# Designing an antibody Fv against a periplasmic mercury ion-binding protein

This site on the periplasmic mercury ion-binding protein asks a binder to satisfy two kinds of chemistry at once. Its helices present alanines and larger aliphatic side chains alongside a lysine and an aspartate, while its loops offer hydroxyl groups from threonine, serine and tyrosine. A binder must cover the nonpolar surface without burying polar groups unpartnered.

Target sequence: MRKQLVLAMFLTLLSMSTWAASQTVTLSVPDMTCSACPITVKLALSKVEGVSQVSVSYPDREAVVTFDDALTSIEALTEATSDAGYPSTPTASEATPEGQ

Starting Fv: VH: EVQLVQSGAEVKKPGASVKVSCKASGYSFDVNPYHWVRQAPGQGLEWIGGIIPLLGSTVYRRKFQGRVTMTADTSTSTVYMELSSLRSEDTAVYYCARNQGPPGLAVWGQGTLVTVSS VL: DVQVTQSPSSLSASVGDRVTITCRSSQSLDDDYGIIFLSWYLHKPGKAPQLLIYEASTRASGVPDRFSGSGSGTDFTLTISSLQPEDFATYYCMQEYGLSRTFGQGTKVEIK

All structures and outcomes here are computed predictions, with no laboratory measurement behind them. Binder residues are labelled heavy or light and numbered sequentially along each chain. Each trial modifies the working design, the best so far, beginning with the starting Fv.

## Trial 1: heavy D30T + heavy L55I

Heavy D30 in CDR-H1 forms a salt bridge with target K47, and heavy L55 in CDR-H2 rests against target L43. These replacements produce weaker predicted binding and are dropped. Isoleucine keeps the nonpolar contact, but threonine offers the lysine only a hydrogen bond. Losing the charge pair is a plausible cost, though the altered packing may contribute.

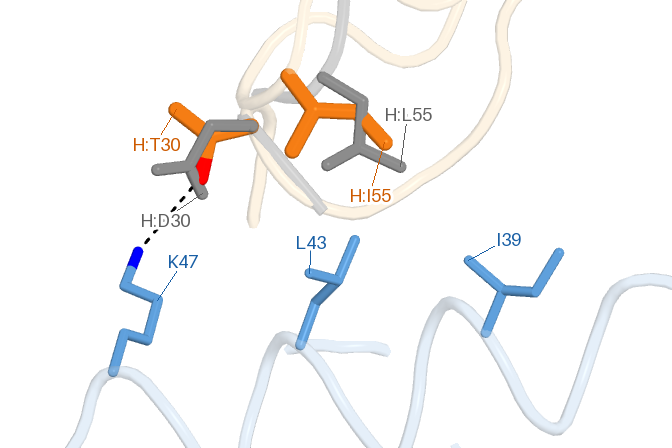
Heavy D30T + heavy L55I, with old side chains gray, new ones orange, and target I39, L43 and K47 blue. In every panel, a dashed line is a polar contact in that particular model; some don't hold up in repeat predictions, and the text doesn't count them.

## Trial 2: heavy G101T + heavy P103I

In CDR-H3, the backbone of heavy G101 hydrogen-bonds to target Y86, while heavy P103 lies against target T33 and C34. Predicted binding deteriorates sharply, and neither replacement stays. The complex cannot be placed reliably, so new contacts are unknown. Glycine's freedom and proline's constraint may support a loop shape that β-branched residues disfavor.

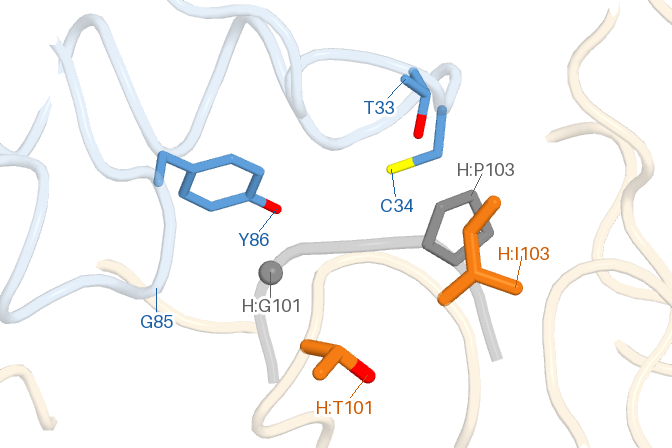
Heavy G101T + heavy P103I beside target T33, C34, G85 and Y86.

## Trial 3: light Y33D + light T58N

Light Y33 in CDR-L1 covers target Y58 and P59; light T58 in CDR-L2 has no consistent partner. Against the working design, the variant's modelled hold is looser, so it is set aside. Aspartate reaches only target P59, and asparagine remains out of contact. The lost aromatic packing is the likelier cause.

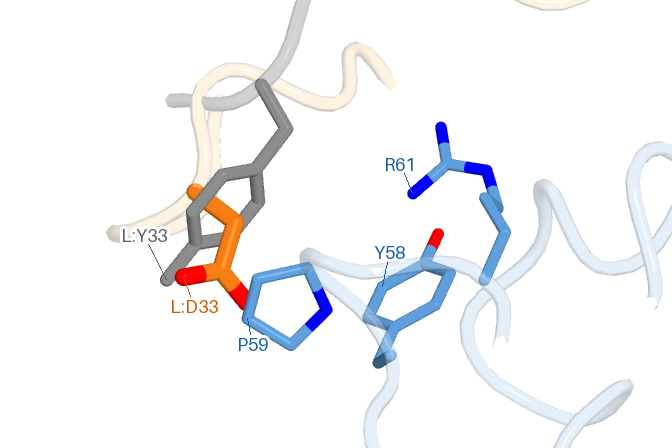
Light Y33D beside target Y58, P59 and R61.

## Trial 4: heavy P102H + light E55L

Heavy P102 in CDR-H3 grazes target D31 and G85, and light E55 in CDR-L2 hydrogen-bonds to target T33. The pair is predicted to make the binder less sticky and is discarded. Histidine brushes target Y86, which loses its bond to heavy G101, while leucine meets target T33 through packing alone. Either missing hydrogen bond could matter.

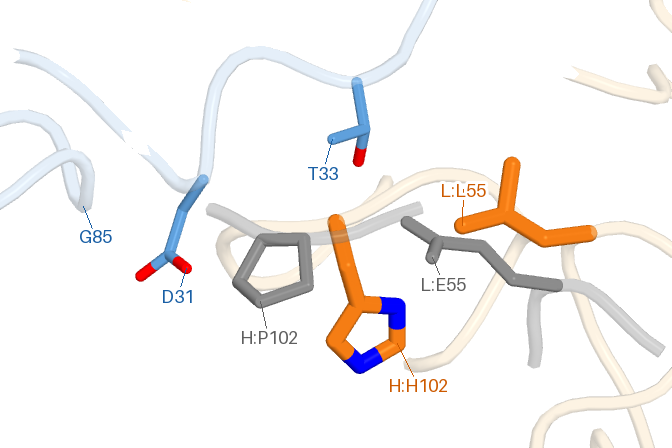
Heavy P102H + light E55L beside target D31, T33 and G85.

## Trial 5: light D31W + light E55S

Light D31 in CDR-L1 hydrogen-bonds to target Y58, as light E55 does to target T33. The computed change in binding is a decrease, leaving the working design in place. Tryptophan lies against the tyrosine without that bond, and the short serine has no lasting contact. Added bulk apparently cannot compensate for the two polar links.

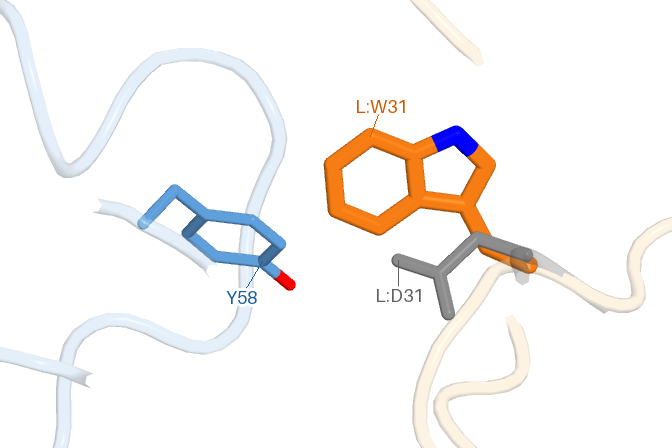
Light D31W beside target Y58.

## Trial 6: heavy P33D + light E55T

Heavy P33 in CDR-H1 just reaches target T40, and light E55 bonds to target T33. The prediction reads as a large loss in affinity, and the pair is rejected. No dependable arrangement emerges to explain it. A carboxylate may be costly to bury near the helix, and threonine may be too short to replace glutamate.

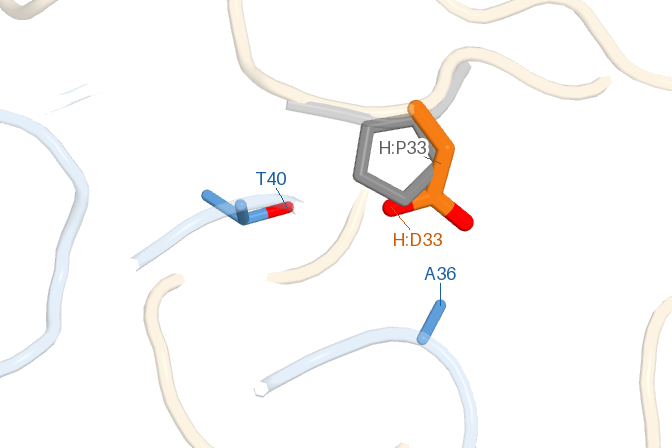
Heavy P33D beside target A36 and T40.

## Trial 7: heavy N32F + light S100P

Heavy N32 in CDR-H1 hydrogen-bonds to the backbone of target A84; light S100 in CDR-L3 makes no regular contact. The result is weaker predicted binding, so both originals stay. Phenylalanine trades the bond for packing against target T40 and A84. Proline stays off the target, but light G98 loses its backbone bond to target S35, possibly because the loop is reshaped.

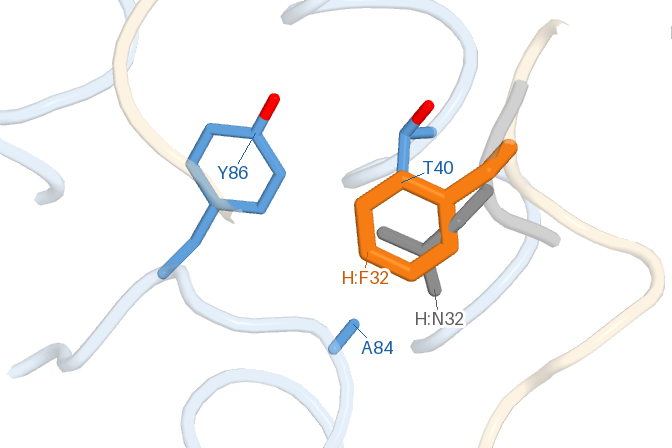
Heavy N32F beside target T40, A84 and Y86.

## Trial 8: heavy N32H + heavy P33L

Heavy N32 bonds to the target A84 backbone, and neighboring heavy P33 skims target T40. Predicted binding improves, and both replacements enter the working design. Histidine settles against target T40 and A84, while leucine reaches target A36, now also touched by light L99. Fuller coverage of the helical surface probably helps, though neither replacement can be credited alone.

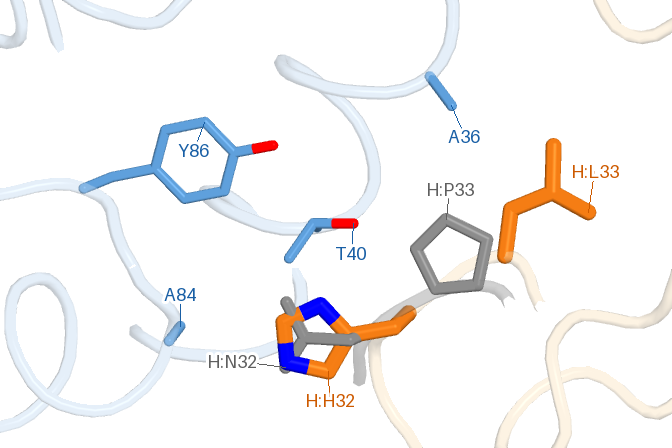
Heavy N32H + heavy P33L beside target A36, T40, A84 and Y86.

## Trial 9: light E96D + light Y97K

Light E96 and Y97, in CDR-L3, both only brush target S35. The modelled hold is about as firm as the working design's, and the pair is not adopted. Aspartate keeps a faint contact and lysine has no stable one, suggesting that these side chains contribute little.

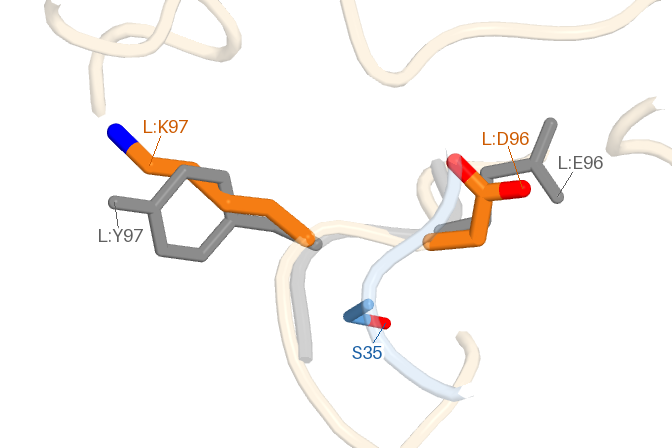
Light E96D + light Y97K beside target S35.

## Trial 10: heavy L54I + light Y33H

Heavy L54 in CDR-H2 sits against target L43 and K47, and light Y33 spans target Y58 and P59. The replacements leave the binder far less sticky in the prediction and are dropped. Isoleucine retains both partners, but histidine loses target Y58. That echoes trial 3, although isoleucine's different branching may also impair the fit.

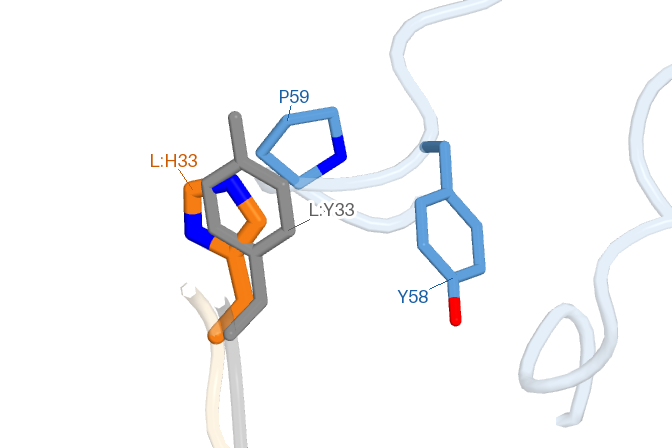
Light Y33H beside target Y58 and P59.

## Trial 11: heavy Y27R + heavy V31E

In CDR-H1, heavy Y27 leans on target D83. Heavy V31 contacts target T40, L43 and A44, with a backbone bond to the threonine. Computed binding decreases, so neither replacement is kept. Yet those contacts survive, arginine adds salt bridges to target E79 and D83, glutamate adds one to target K47, and heavy S28 bonds to the target D83 backbone. Stripping water from the new charges may cost more than their pairing returns.

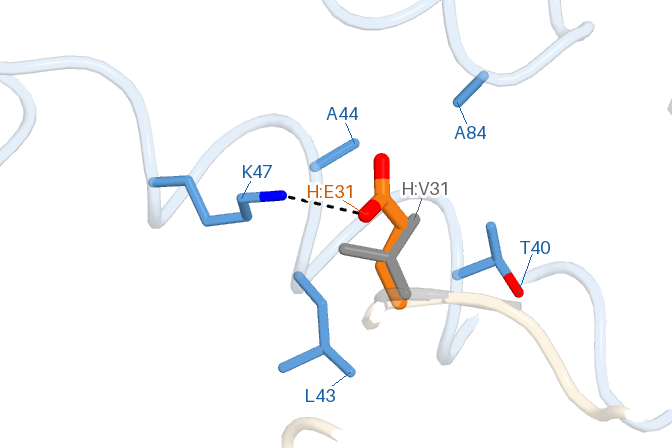
Heavy V31E beside target T40, L43, A44, K47 and A84.

## Trial 12: heavy S28R + light E55V

Heavy S28 in CDR-H1 touches target A84, while light E55 bonds to target T33. The expected effect is a large loss in affinity, and the working design stands. Arginine extends across target D83 and A84, whereas valine scarcely reaches target T33. The missing hydrogen bond is again a suspect, as is arginine's bulk.

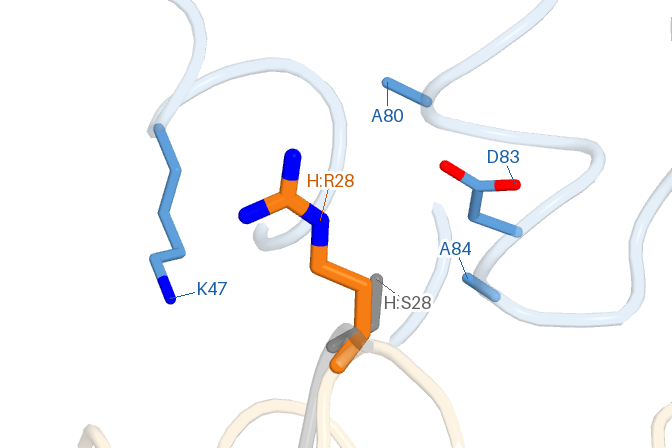
Heavy S28R beside target K47, A80, D83 and A84.

## Trial 13: heavy L54K + light Y33F

Heavy L54 contacts target L43 and K47; light Y33 contacts target Y58 and P59. This pair produces much weaker predicted binding and is discarded. Both new residues keep their partners, so contacts do not explain the drop. Placing a lysine beside target K47 may cause repulsion, or the removed tyrosine hydroxyl may matter.

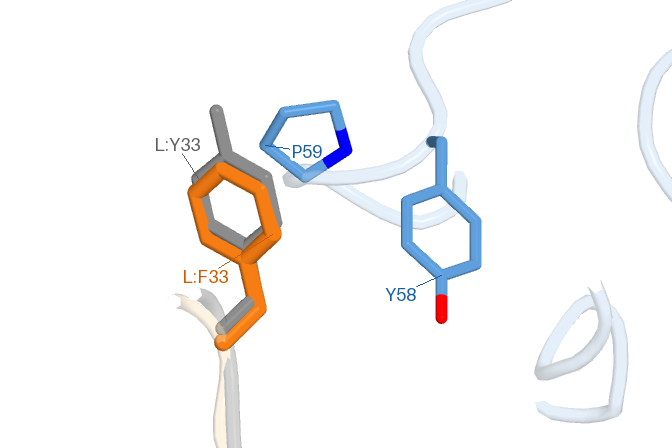
Light Y33F beside target Y58 and P59.

## Trial 14: light Y97K + light L99Y

In CDR-L3, light Y97 grazes target S35 and light L99 rests on target A36. Predicted binding improves, and both replacements are carried forward. Lysine remains marginal, while the new tyrosine spreads over target S35, A36 and I39, though heavy V31 loses target A44. The ring's wider coverage is the likelier benefit, since light Y97K was part of a neutral pair in trial 9, but it is not tested alone.

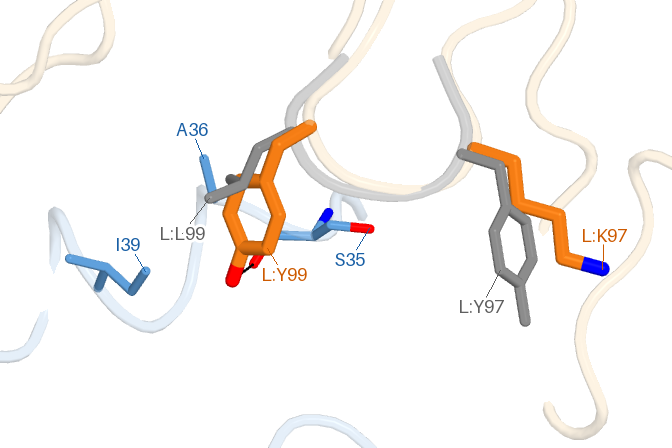
Light Y97K + light L99Y beside target S35, A36 and I39.

## Trial 15: heavy H32F + light I35N

Heavy H32 lies against target T40 and A84, and light I35 in CDR-L1 against target T33 and R61. Compared with the updated working design, the modelled hold is far looser, and the variant is rejected. Phenylalanine keeps histidine's partners; asparagine touches target T33 and hydrogen-bonds to target Y58 and R61. Those bonds may not repay lost nonpolar packing, or phenylalanine may fit less well than the smaller, polar histidine.

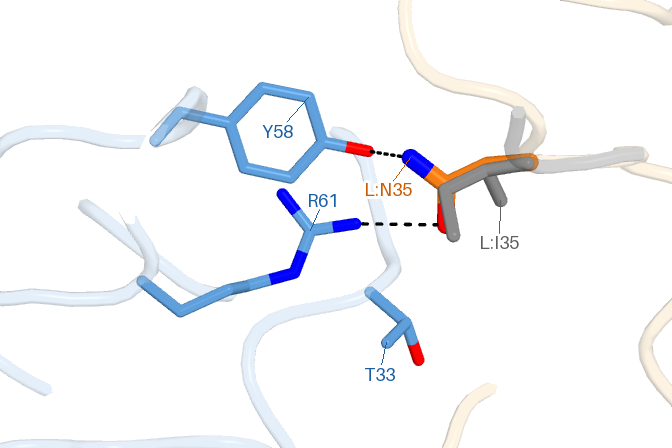
Light I35N beside target T33, Y58 and R61.

## Trial 16: heavy Y27F + heavy H32P

Heavy Y27 meets target D83, and heavy H32 meets target T40 and A84. The pair renders the binder far less sticky in the model and is dropped. The resulting placement is too uncertain for contacts to be read. Proline may distort CDR-H1, although loss of the tyrosine hydroxyl cannot be ruled out as a cause.

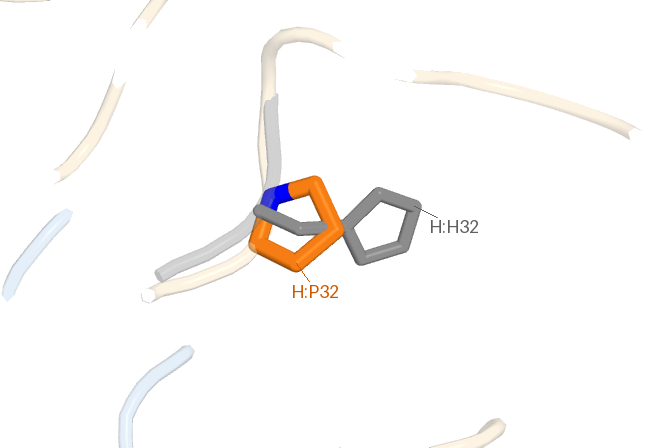
Heavy H32P, with the old binder laid onto the new pose and no target residue close enough to draw.

## Trial 17: light I35N + light E96D

Light I35 contacts target T33 and R61, while light E96 now has no persistent partner. Computed binding shows a decrease, so neither replacement stays. Asparagine again bonds to target Y58 and R61, and aspartate brushes target S35. However, light Y33 loses target Y58 and light Y99 loses target S35, suggesting that the new bonds come at the expense of packing.

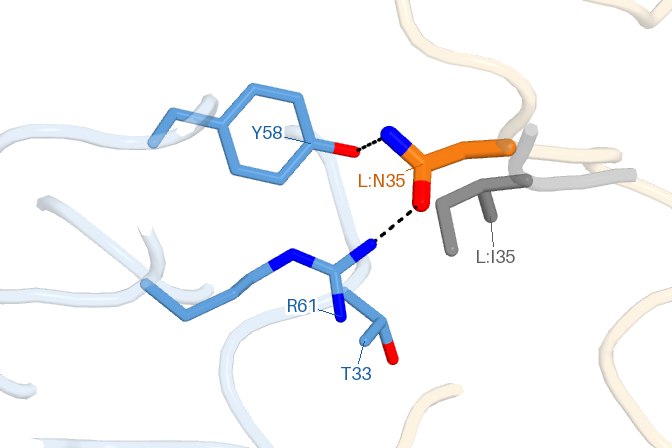
Light I35N beside target T33, Y58 and R61.

## Trial 18: light D31A + light Y33H

Light D31 hydrogen-bonds to target Y58, and light Y33 covers that residue and target P59. The predicted reading is a loss in affinity, and the pair is set aside. Alanine falls out of contact, while histidine touches target P59 and bonds to its backbone. Light I35 picks up target Y58, and light Y99 loses target S35. Removing both original partners of target Y58 probably outweighs the gains.

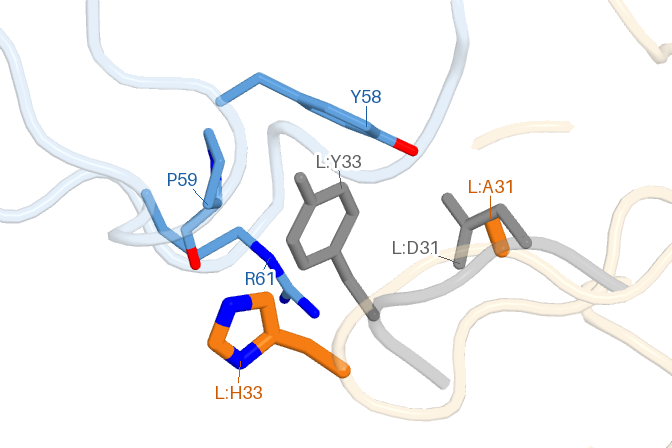
Light D31A + light Y33H beside target Y58, P59 and R61.

## The final design

The best design carries heavy N32H + heavy P33L + light Y97K + light L99Y, from trials 8 and 14. Its predicted binding is far better than the starting Fv's, and its interface is modelled with confidence.

Final Fv: VH: EVQLVQSGAEVKKPGASVKVSCKASGYSFDVHLYHWVRQAPGQGLEWIGGIIPLLGSTVYRRKFQGRVTMTADTSTSTVYMELSSLRSEDTAVYYCARNQGPPGLAVWGQGTLVTVSS VL: DVQVTQSPSSLSASVGDRVTITCRSSQSLDDDYGIIFLSWYLHKPGKAPQLLIYEASTRASGVPDRFSGSGSGTDFTLTISSLQPEDFATYYCMQEKGYSRTFGQGTKVEIK

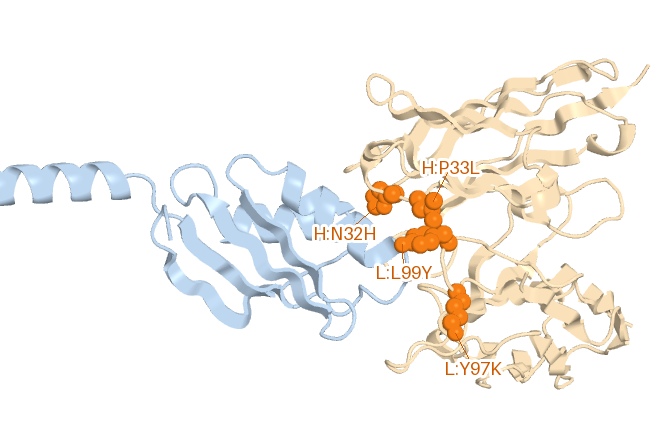
The final complex, with the target pale blue, the binder pale orange, and side chains that differ from the start as orange spheres.

## What this target wants from a binder

On the helices, the predictions favor broad, mostly uncharged packing. Heavy H32 covers target T40 and A84, heavy L33 and light Y99 meet at target A36, and the aliphatic heavy V31, I52, L54 and L55 line the patch around target I39 and L43. Acidic heavy D30 pairs with target K47.

On the loops, they favor carboxylates at light D31 and E55 for target Y58 and T33, supported by aromatic light Y33 and F37 and nonpolar light I35. They also favor retaining the glycine and prolines at heavy 101 to 103, and the backbone bonds from heavy G101 to target Y86 and light G98 to target S35.

The predictions argue against new charges at heavy 31, 33 or 54, phenylalanine or proline at heavy 32, and trading established packing for extra polar bonds. Because every trial pairs two replacements, each preference for a single position remains an inference.